Designing a minibinder against a CUB domain-containing protein

The starting design was a 90-residue minibinder that sat along an exposed strand of its target, a CUB domain-containing protein from Clupeocephala. The target sequence may represent just one domain of that protein.

Target: EWIFFYFVPSLSTIYFVLMYGHVQSPLYPKPYPADLQKQWNLEVPHGYRINLTFTYLDIEHSANCTSDSLMVLYDRKVLGKFCGQRLTDAHHPGLKSILSPGNRLQLVFVTDSSNPDLQPHHGFSAFYQAIGMI

Starting design: DDAVTQAAPGRNRRELLAFYRDLLRRVLEQTGDEAKIKNLKPGESLRRTATVRYDGHTYRVVLVVRRGPDDDDDSVGKIRGRLTVTRLDN

Computed backbone of the complex, before any changes:
């Protein structure tokens, strides 16, 4: 959880960015809307990798997450595809983290118009942080 | 200014960055705000002023940290800050 300093602009002041951040579904913590497609392009400084951890996930379950899903990609390769609400659901990420191969990571959240269980689903909240390359 | 400004840019850059890093660490330790900064809401900021002893000197440190708003693609989820340091002793 280190800080990246990228300016020494004035005699007594320095600017920095923290090497962690958050991403969450639209309207979180309220239920996510139908017919949504949203993506996030996460980036940390070059020479670091991204560790992504979900603090919450409740996405309507479907076989192989073909309806609503959160997909995590690196360089167009799928690192994981998630849905469900219980830690024991087959495609729920649980407490696992996802470690990107490099300094970028893409999240893609897609929802359709169906809601067969007629229950609200509250989406996801995730935390990412830069870690050093090995 | 004094000790900070006398660590002239370019020649003592590594030492200057270490100085700011160490002061930031001490401010966070004194205030206990690391968790609060981690959990900032979109568009929220935190401002702290602390008096810090470091390397035989006393400094006033002003820390401002902000989490970007959700509707700004360049800043969504990012937490940015600045640290302003004034030496209090001569």
């Amino acid at each position: 959880e280190w800080i990246f300093f990228y300016f020494v602009p004035s005699l007594s002041t320095i600017y920095f960015v923290l090497m962690y951040g958050h991403v969450q579904s639209p309207l979180y913590p309220k239920p996510y809307p139908a017919d949504l497609q949203k993506q996030w392009n996460l980036e940390v400084p070059h020479g670091y990798r991204i560790n992504l951890t979900f603090t919450y996930l409740d996405i309507e379950h479907s076989a192989n997450c073909t309806s609503d899903s959160l997909m995590v990609l690196y360089d167009r390769k799928v690192l994981g595809k998630f849905c469900g609400q219980r830690l024991t659901d087959a495609h729920h990420p649980g407490l696992k983290s996802i470690l990107s191969p490099g300094n970028r990571l893409q999240l893609v959240f897609v929802t359709d118009s169906s809601n067969p269980d007629l229950q609200p689903h509250h989406g996801f909240s995730a935390f990412y942080q830069a870690i050093g390359m090995i | 200014d004094d000790a900070v400004t006398q660590a002239a840019p370019g020649r003592n850059r590594r030492e200057l960055l270490a100085f700011y890093r160490d002061l930031l660490r001490r401010v966070l330790e004194q205030t206990g705000d690391e968790a609060k900064i981690k959990n900032l809401k979109p568009g929220e900021s935190l401002r702290r002023t602390a008096t810090v002893r470091y390397d035989g000197h006393t400094y006033r440190v002003v820390l401002v940290v902000r989490r970007g708003p959700d509707d700004d693609d360049d800043s969504v989820g990012k937490i940015r800050g600045r640290l302003t340091v004034t030496r209090l002793d001569n």

Binder residues I79, G81, L83 and V85, in strand 3 and the loop before it, formed backbone hydrogen bonds with target L18, F16, I14 and S12, respectively. From helix 2, binder Y20, R21 and L24 covered target I14, F5, I3 and F16, while binder K38 and R67 lay near target H22. All structures and binding effects described here were computed, and none was measured at the bench. Each design applied swaps to the baseline, the best binder up to that point.

Design 1. G77M left computed binding about level. Glycine at this binder loop position had only grazed the target. Methionine rested against target W40, and its backbone formed hydrogen bonds with target N41 and Y128. Meanwhile, binder K38 and R67 lost their contacts with target H22, so gains and losses may have cancelled. The swap was not kept.

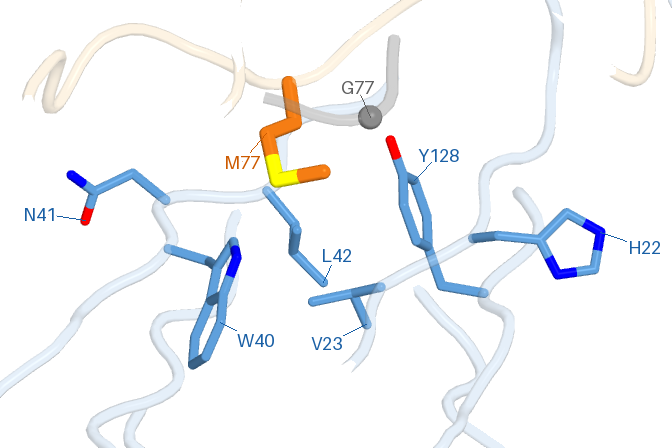
G77M near target W40, N41 and Y128, with the old side chain in gray, the new one in orange and target residues in blue. Each close-up shows one of several predicted models, with close polar atoms joined by dashes; the text goes by what most predictions agree on, which may be fewer bonds.

Design 2. G81V was expected to hurt binding, and the baseline stood. The glycine, in binder strand 3, had paired through its backbone with target F16. With valine there, the complex could not be modelled reliably. A branched side chain may not fit where the two strands meet.

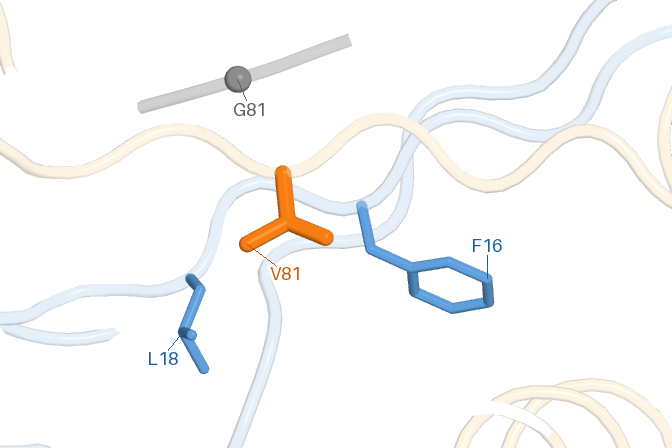
G81V shown with target F16 and L18.

Design 3. With L16E/R67F, computed binding went down. Binder L16, in helix 2, had made no lasting target contact, while R67, in strand 2, had leaned on target H22. The variant had no dependable placement and was dropped. Either the new charge on the helix or the exchange of a flexible, charged side chain for a rigid ring could have been responsible.

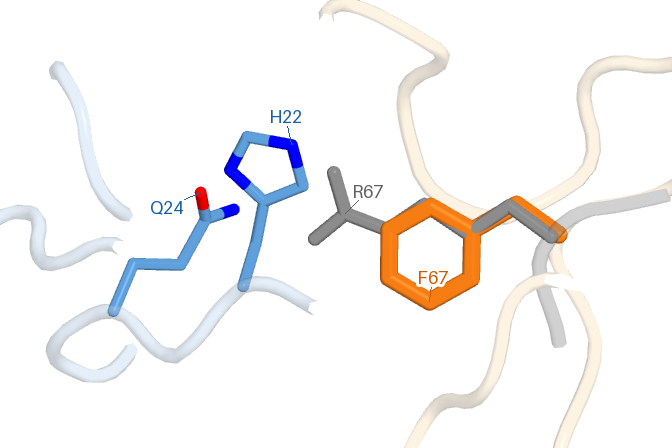
R67F beside target H22 and Q24, with the variant overlaid on the earlier design's pose.

Design 4. Y20M lowered computed binding and was set aside. The tyrosine in binder helix 2 had lain against target I14 and hydrogen-bonded to the backbone of target L11. Methionine is hydrophobic but has neither a ring nor a hydroxyl, which may explain why the binder's position became uncertain.

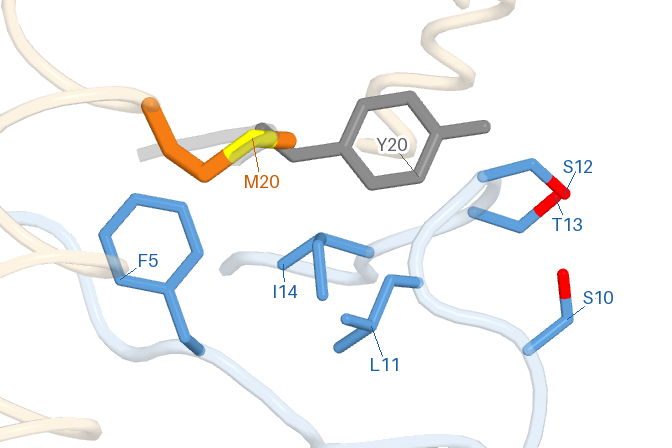
Y20M among target F5, L11 and I14.

Design 5. Q6N/L24S was expected to hurt, so neither swap was retained. Binder Q6, in helix 1, had no stable target contact, but L24, in helix 2, had nestled against target I3 and F16. No convincing complex emerged. Placing a small, polar serine against that hydrophobic patch was the likelier cause, although the swaps were not tested separately.

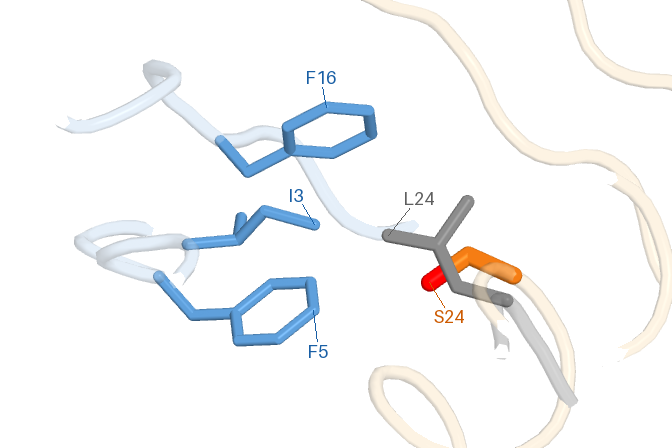
L24S near target I3, F5 and F16, with the variant superimposed on the earlier design's pose.

Design 6. L24F raised computed binding and became the baseline. Phenylalanine kept the leucine's contacts with target I3 and F16 and also reached target W2 and F5. Binder E34, I37 and K38 gathered against that tryptophan too. Fuller coverage of this largely aromatic patch apparently outweighed the loss of contacts from binder K38 to target H22 and from binder I79 to target Y20.

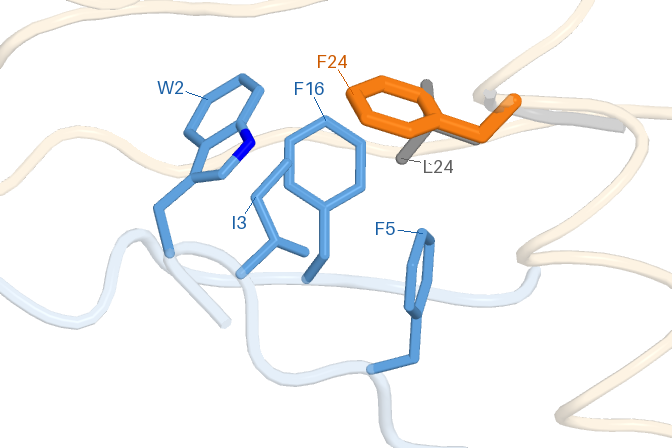
L24F with target W2, I3, F5 and F16, the old binder overlaid on the new pose.

Design 7. K38R made little difference to computed binding and was not adopted. In binder helix 3, lysine had touched target W2 and Y20 and hydrogen-bonded to the latter through the backbone. Arginine still touched target Y20, but left W2 and moved its hydrogen bond to target H22. Binder R67 gained a hydrogen bond to target Q24, while binder L16 and L17 withdrew from target F7. The net effect seemed to be an even trade.

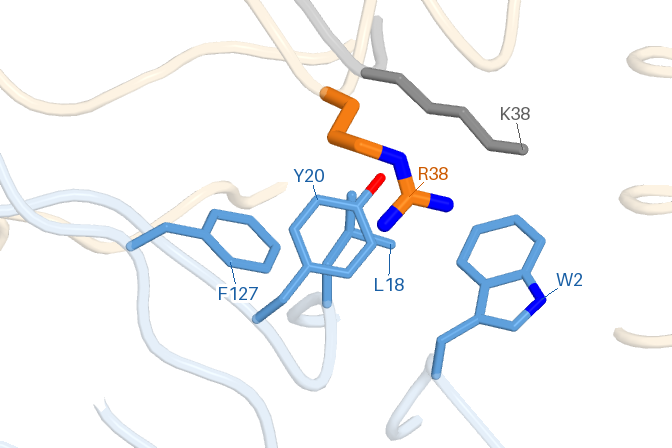
K38R beside target W2, L18, Y20 and F127.

Design 8. Computed binding went down with I79L, leaving the baseline unchanged. This binder loop residue had met target L18 through both side-chain contact and backbone pairing. The leucine variant could not be placed with confidence. Isoleucine branches closer to the backbone and favors extended conformations, so it may have supported the pairing better.

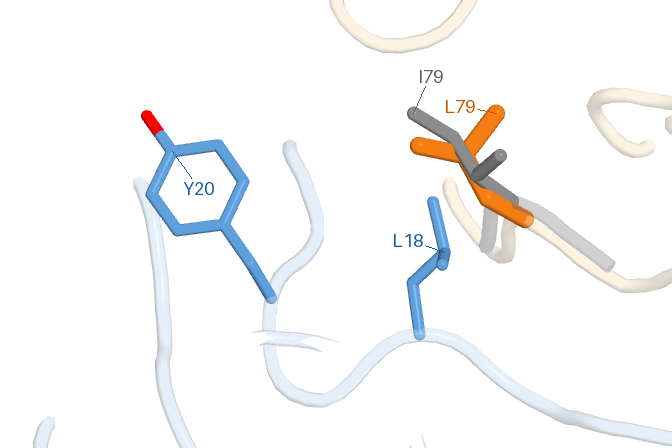
I79L next to target L18 and Y20.

Design 9. F24I/K38R was expected to help, and both swaps were carried forward. Binder I24 stayed against target W2, F5 and F16 but gave up the ring's contact with target I3. Binder R38 left target W2, touched target Y20 and F127, and made a backbone hydrogen bond to target H22. Binder Y20 also reached target F5. Since K38R alone had been neutral, the isoleucine probably mattered, by itself or together with the arginine. A hydrophobic fit at binder position 24 seemed to count for more than sheer size.

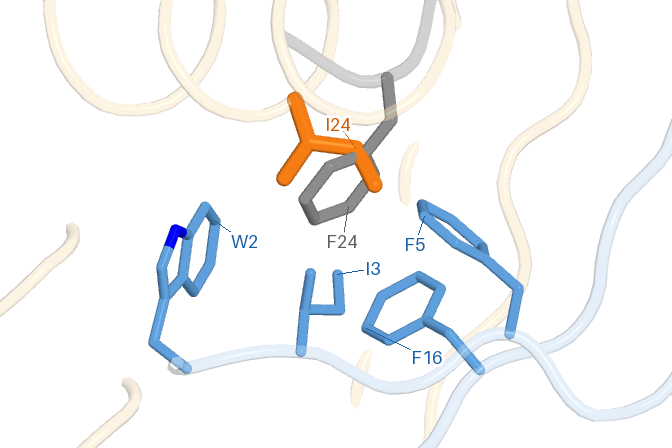
F24I facing target W2, I3, F5 and F16.

Design 10. Y20L/R21N sent computed binding sharply down and was discarded. In binder helix 2, Y20 had contacted target F5 and I14 and hydrogen-bonded to the target L11 backbone, while R21 had stretched across target W2, I3 and F5. The new complex was too uncertain to interpret. Both replacements were smaller and could have left this surface poorly covered, but their separate effects were unresolved.

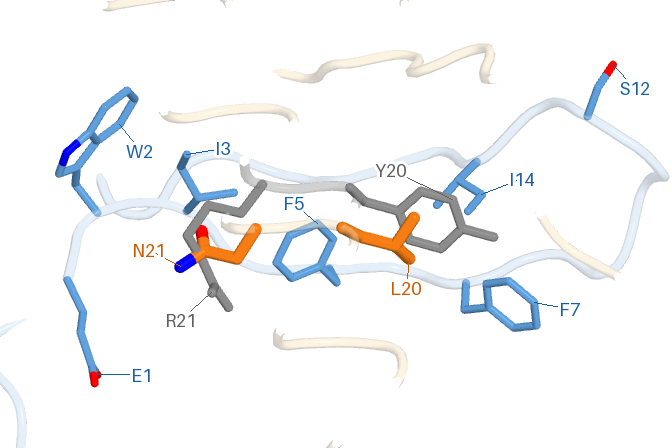
Y20L/R21N with target residues including W2, I3, F5 and I14.

Design 11. With R82K, computed binding went up, and lysine joined the baseline. At this position in binder strand 3, both arginine and lysine lay against target T13 and Y15. Each offers a long aliphatic stem with a positive tip, and the unchanged contacts did not explain the gain.

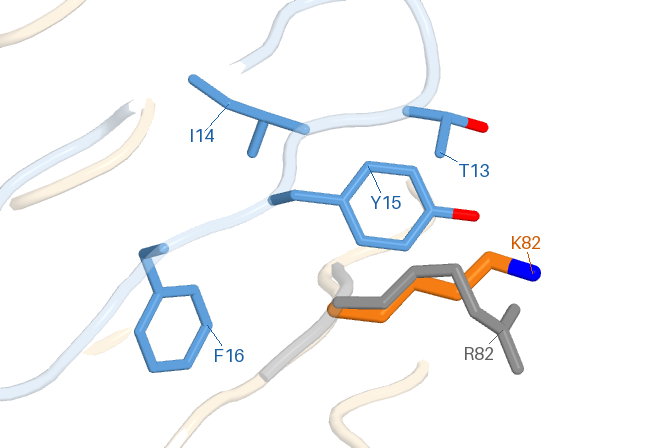
R82K alongside target T13 and Y15.

Design 12. G10N/S75L/K78L was expected to help, and all three swaps entered the baseline. They lay in binder loops, and position 10 made no persistent target contact before or after. Binder S75 had also lacked one, but leucine there settled against target V23, W40 and L42. Binder K78 had only brushed target V17 and Y128, whereas leucine engaged both, along with target M19, Y20 and V44. Binder D72 gained a salt bridge to target K38, though binder R38 and R67 lost some contacts. Burial of hydrophobic surface by the leucines plausibly drove the gain, but no swap was isolated.

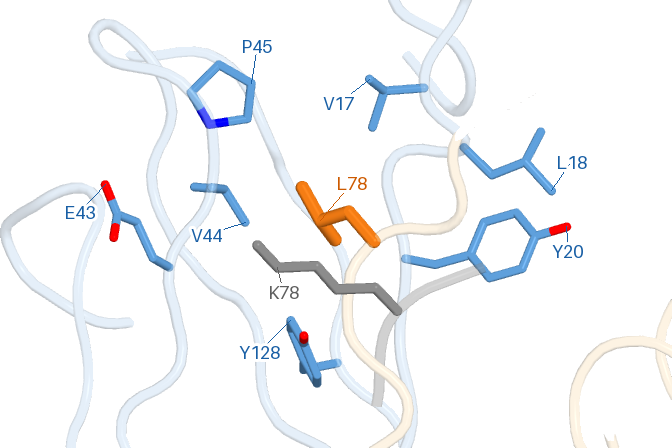
K78L surrounded by target residues including V17, Y20, V44 and Y128.

Design 13. Y20L, this time alone, caused a large fall in computed binding and was rejected. Leucine in binder helix 2 still touched target F5 and I14, and even reached target F7, but the hydrogen bond to the target L11 backbone disappeared. The binder shifted, losing the salt bridge from its D72 to target K38. Together with Y20M, this suggested that hydrophobic contact could not replace the tyrosine's ring and anchoring hydroxyl.

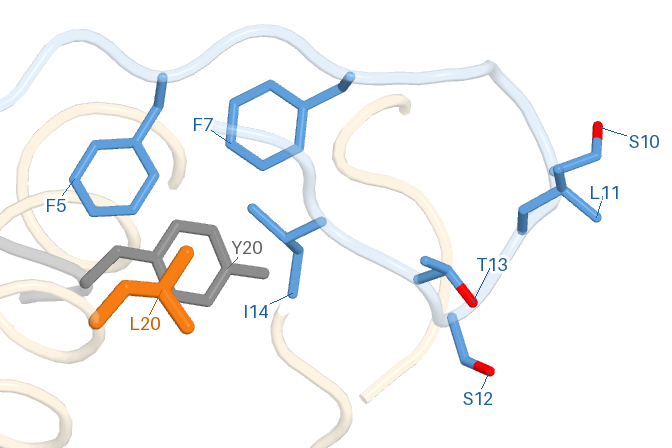
Y20L amid target F5, F7, L11 and I14.

Design 14. R13P/L63I was expected to hurt badly, and the baseline was kept. Binder R13, in helix 2, had no regular target partner, while L63, in strand 2, had rested on target F16. The variant yielded no trustworthy arrangement. Proline might have disturbed the helix, or isoleucine might have fitted the target ring poorly.

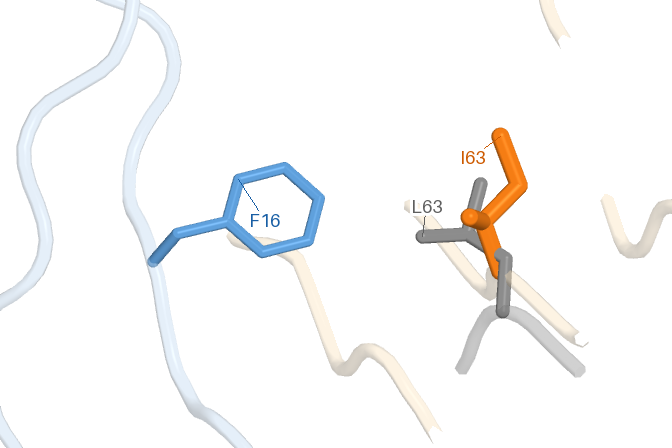
L63I beside target F16.

Design 15. Computed binding dropped steeply with R25F/R38H/V85P, and none of the swaps was kept. The binder shifted: position 25 in helix 2 moved from target W2 to F5, and position 38 in helix 3 moved from target H22 to L18 and Y20. In binder strand 3, P85 lost the valine's backbone pairing with target S12. Proline has no amide hydrogen to donate, making it a plausible culprit, though the other swaps may have contributed.

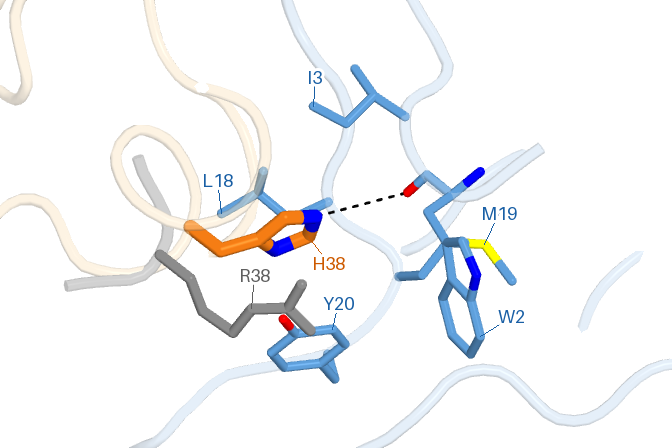
R38H near target L18, M19 and Y20, with the old binder superimposed on the new pose.

Design 16. R13P alone also brought computed binding far down and was not retained. Neither arginine nor proline at this helix 2 position held a steady target contact. Yet binder D72 lost its salt bridge to target K38, and binder D74 lost its contacts with target Q24 and P26. The effect was presumably indirect, perhaps through distortion of the helix. This swap could have accounted for the decline in design 14, leaving the effect of L63I unknown.

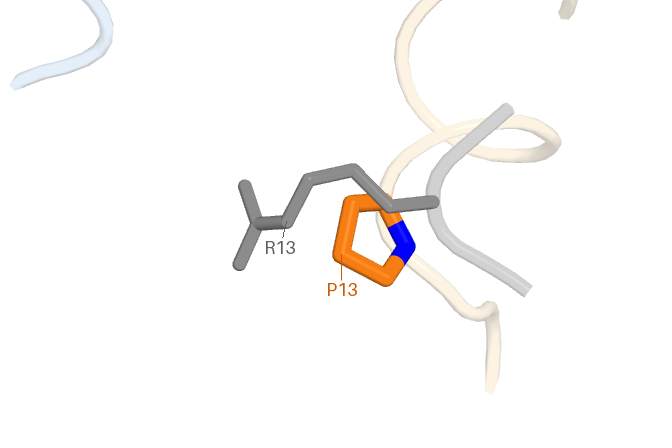
R13P, with no target residue close enough to be drawn.

The best binder overall was design 12, which differed from the start by G10N/L24I/K38R/S75L/K78L/R82K. Its predicted binding was far better than that of the starting design, and its interface was modelled with confidence.

Final design: DDAVTQAAPNRNRRELLAFYRDLIRRVLEQTGDEAKIRNLKPGESLRRTATVRYDGHTYRVVLVVRRGPDDDDDLVGLIRGKLTVTRLDN

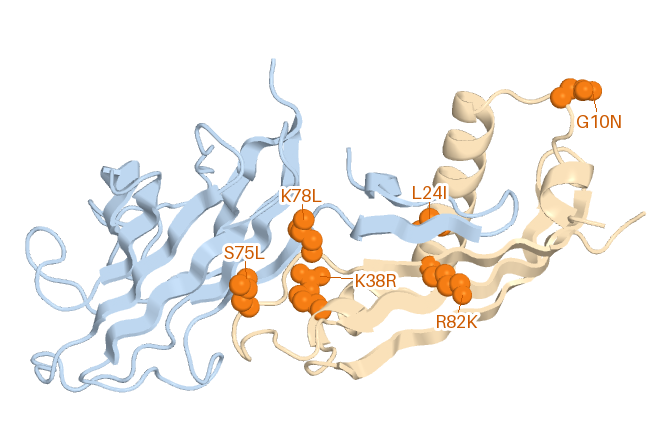
The whole final complex, with the target in pale blue, the binder in pale orange and the side chains that differ from the start as orange spheres.

For this target, the predictions favored unbroken backbone pairing from binder positions 79, 81, 83 and 85 to target L18, F16, I14 and S12, with isoleucine at 79 and glycine at 81. On binder helix 2, they favored tyrosine at 20, hydrogen-bonded to the target L11 backbone, and a hydrophobic residue at 24 against target W2, F5 and F16. Isoleucine served there in the best design, alongside arginine at binder position 38. Lysine was preferred to arginine at binder position 82, over target T13 and Y15. Leucines at binder positions 75 and 78, supported only as part of a combined change, covered hydrophobic surfaces around target W40 and Y128.

The predictions argued against valine at binder position 81, leucine at 79, methionine or leucine at 20, and proline at 13, even though that last position lay off the interface. More tentatively, since these came with other swaps, they disfavored a small polar residue at binder position 24 and proline at 85.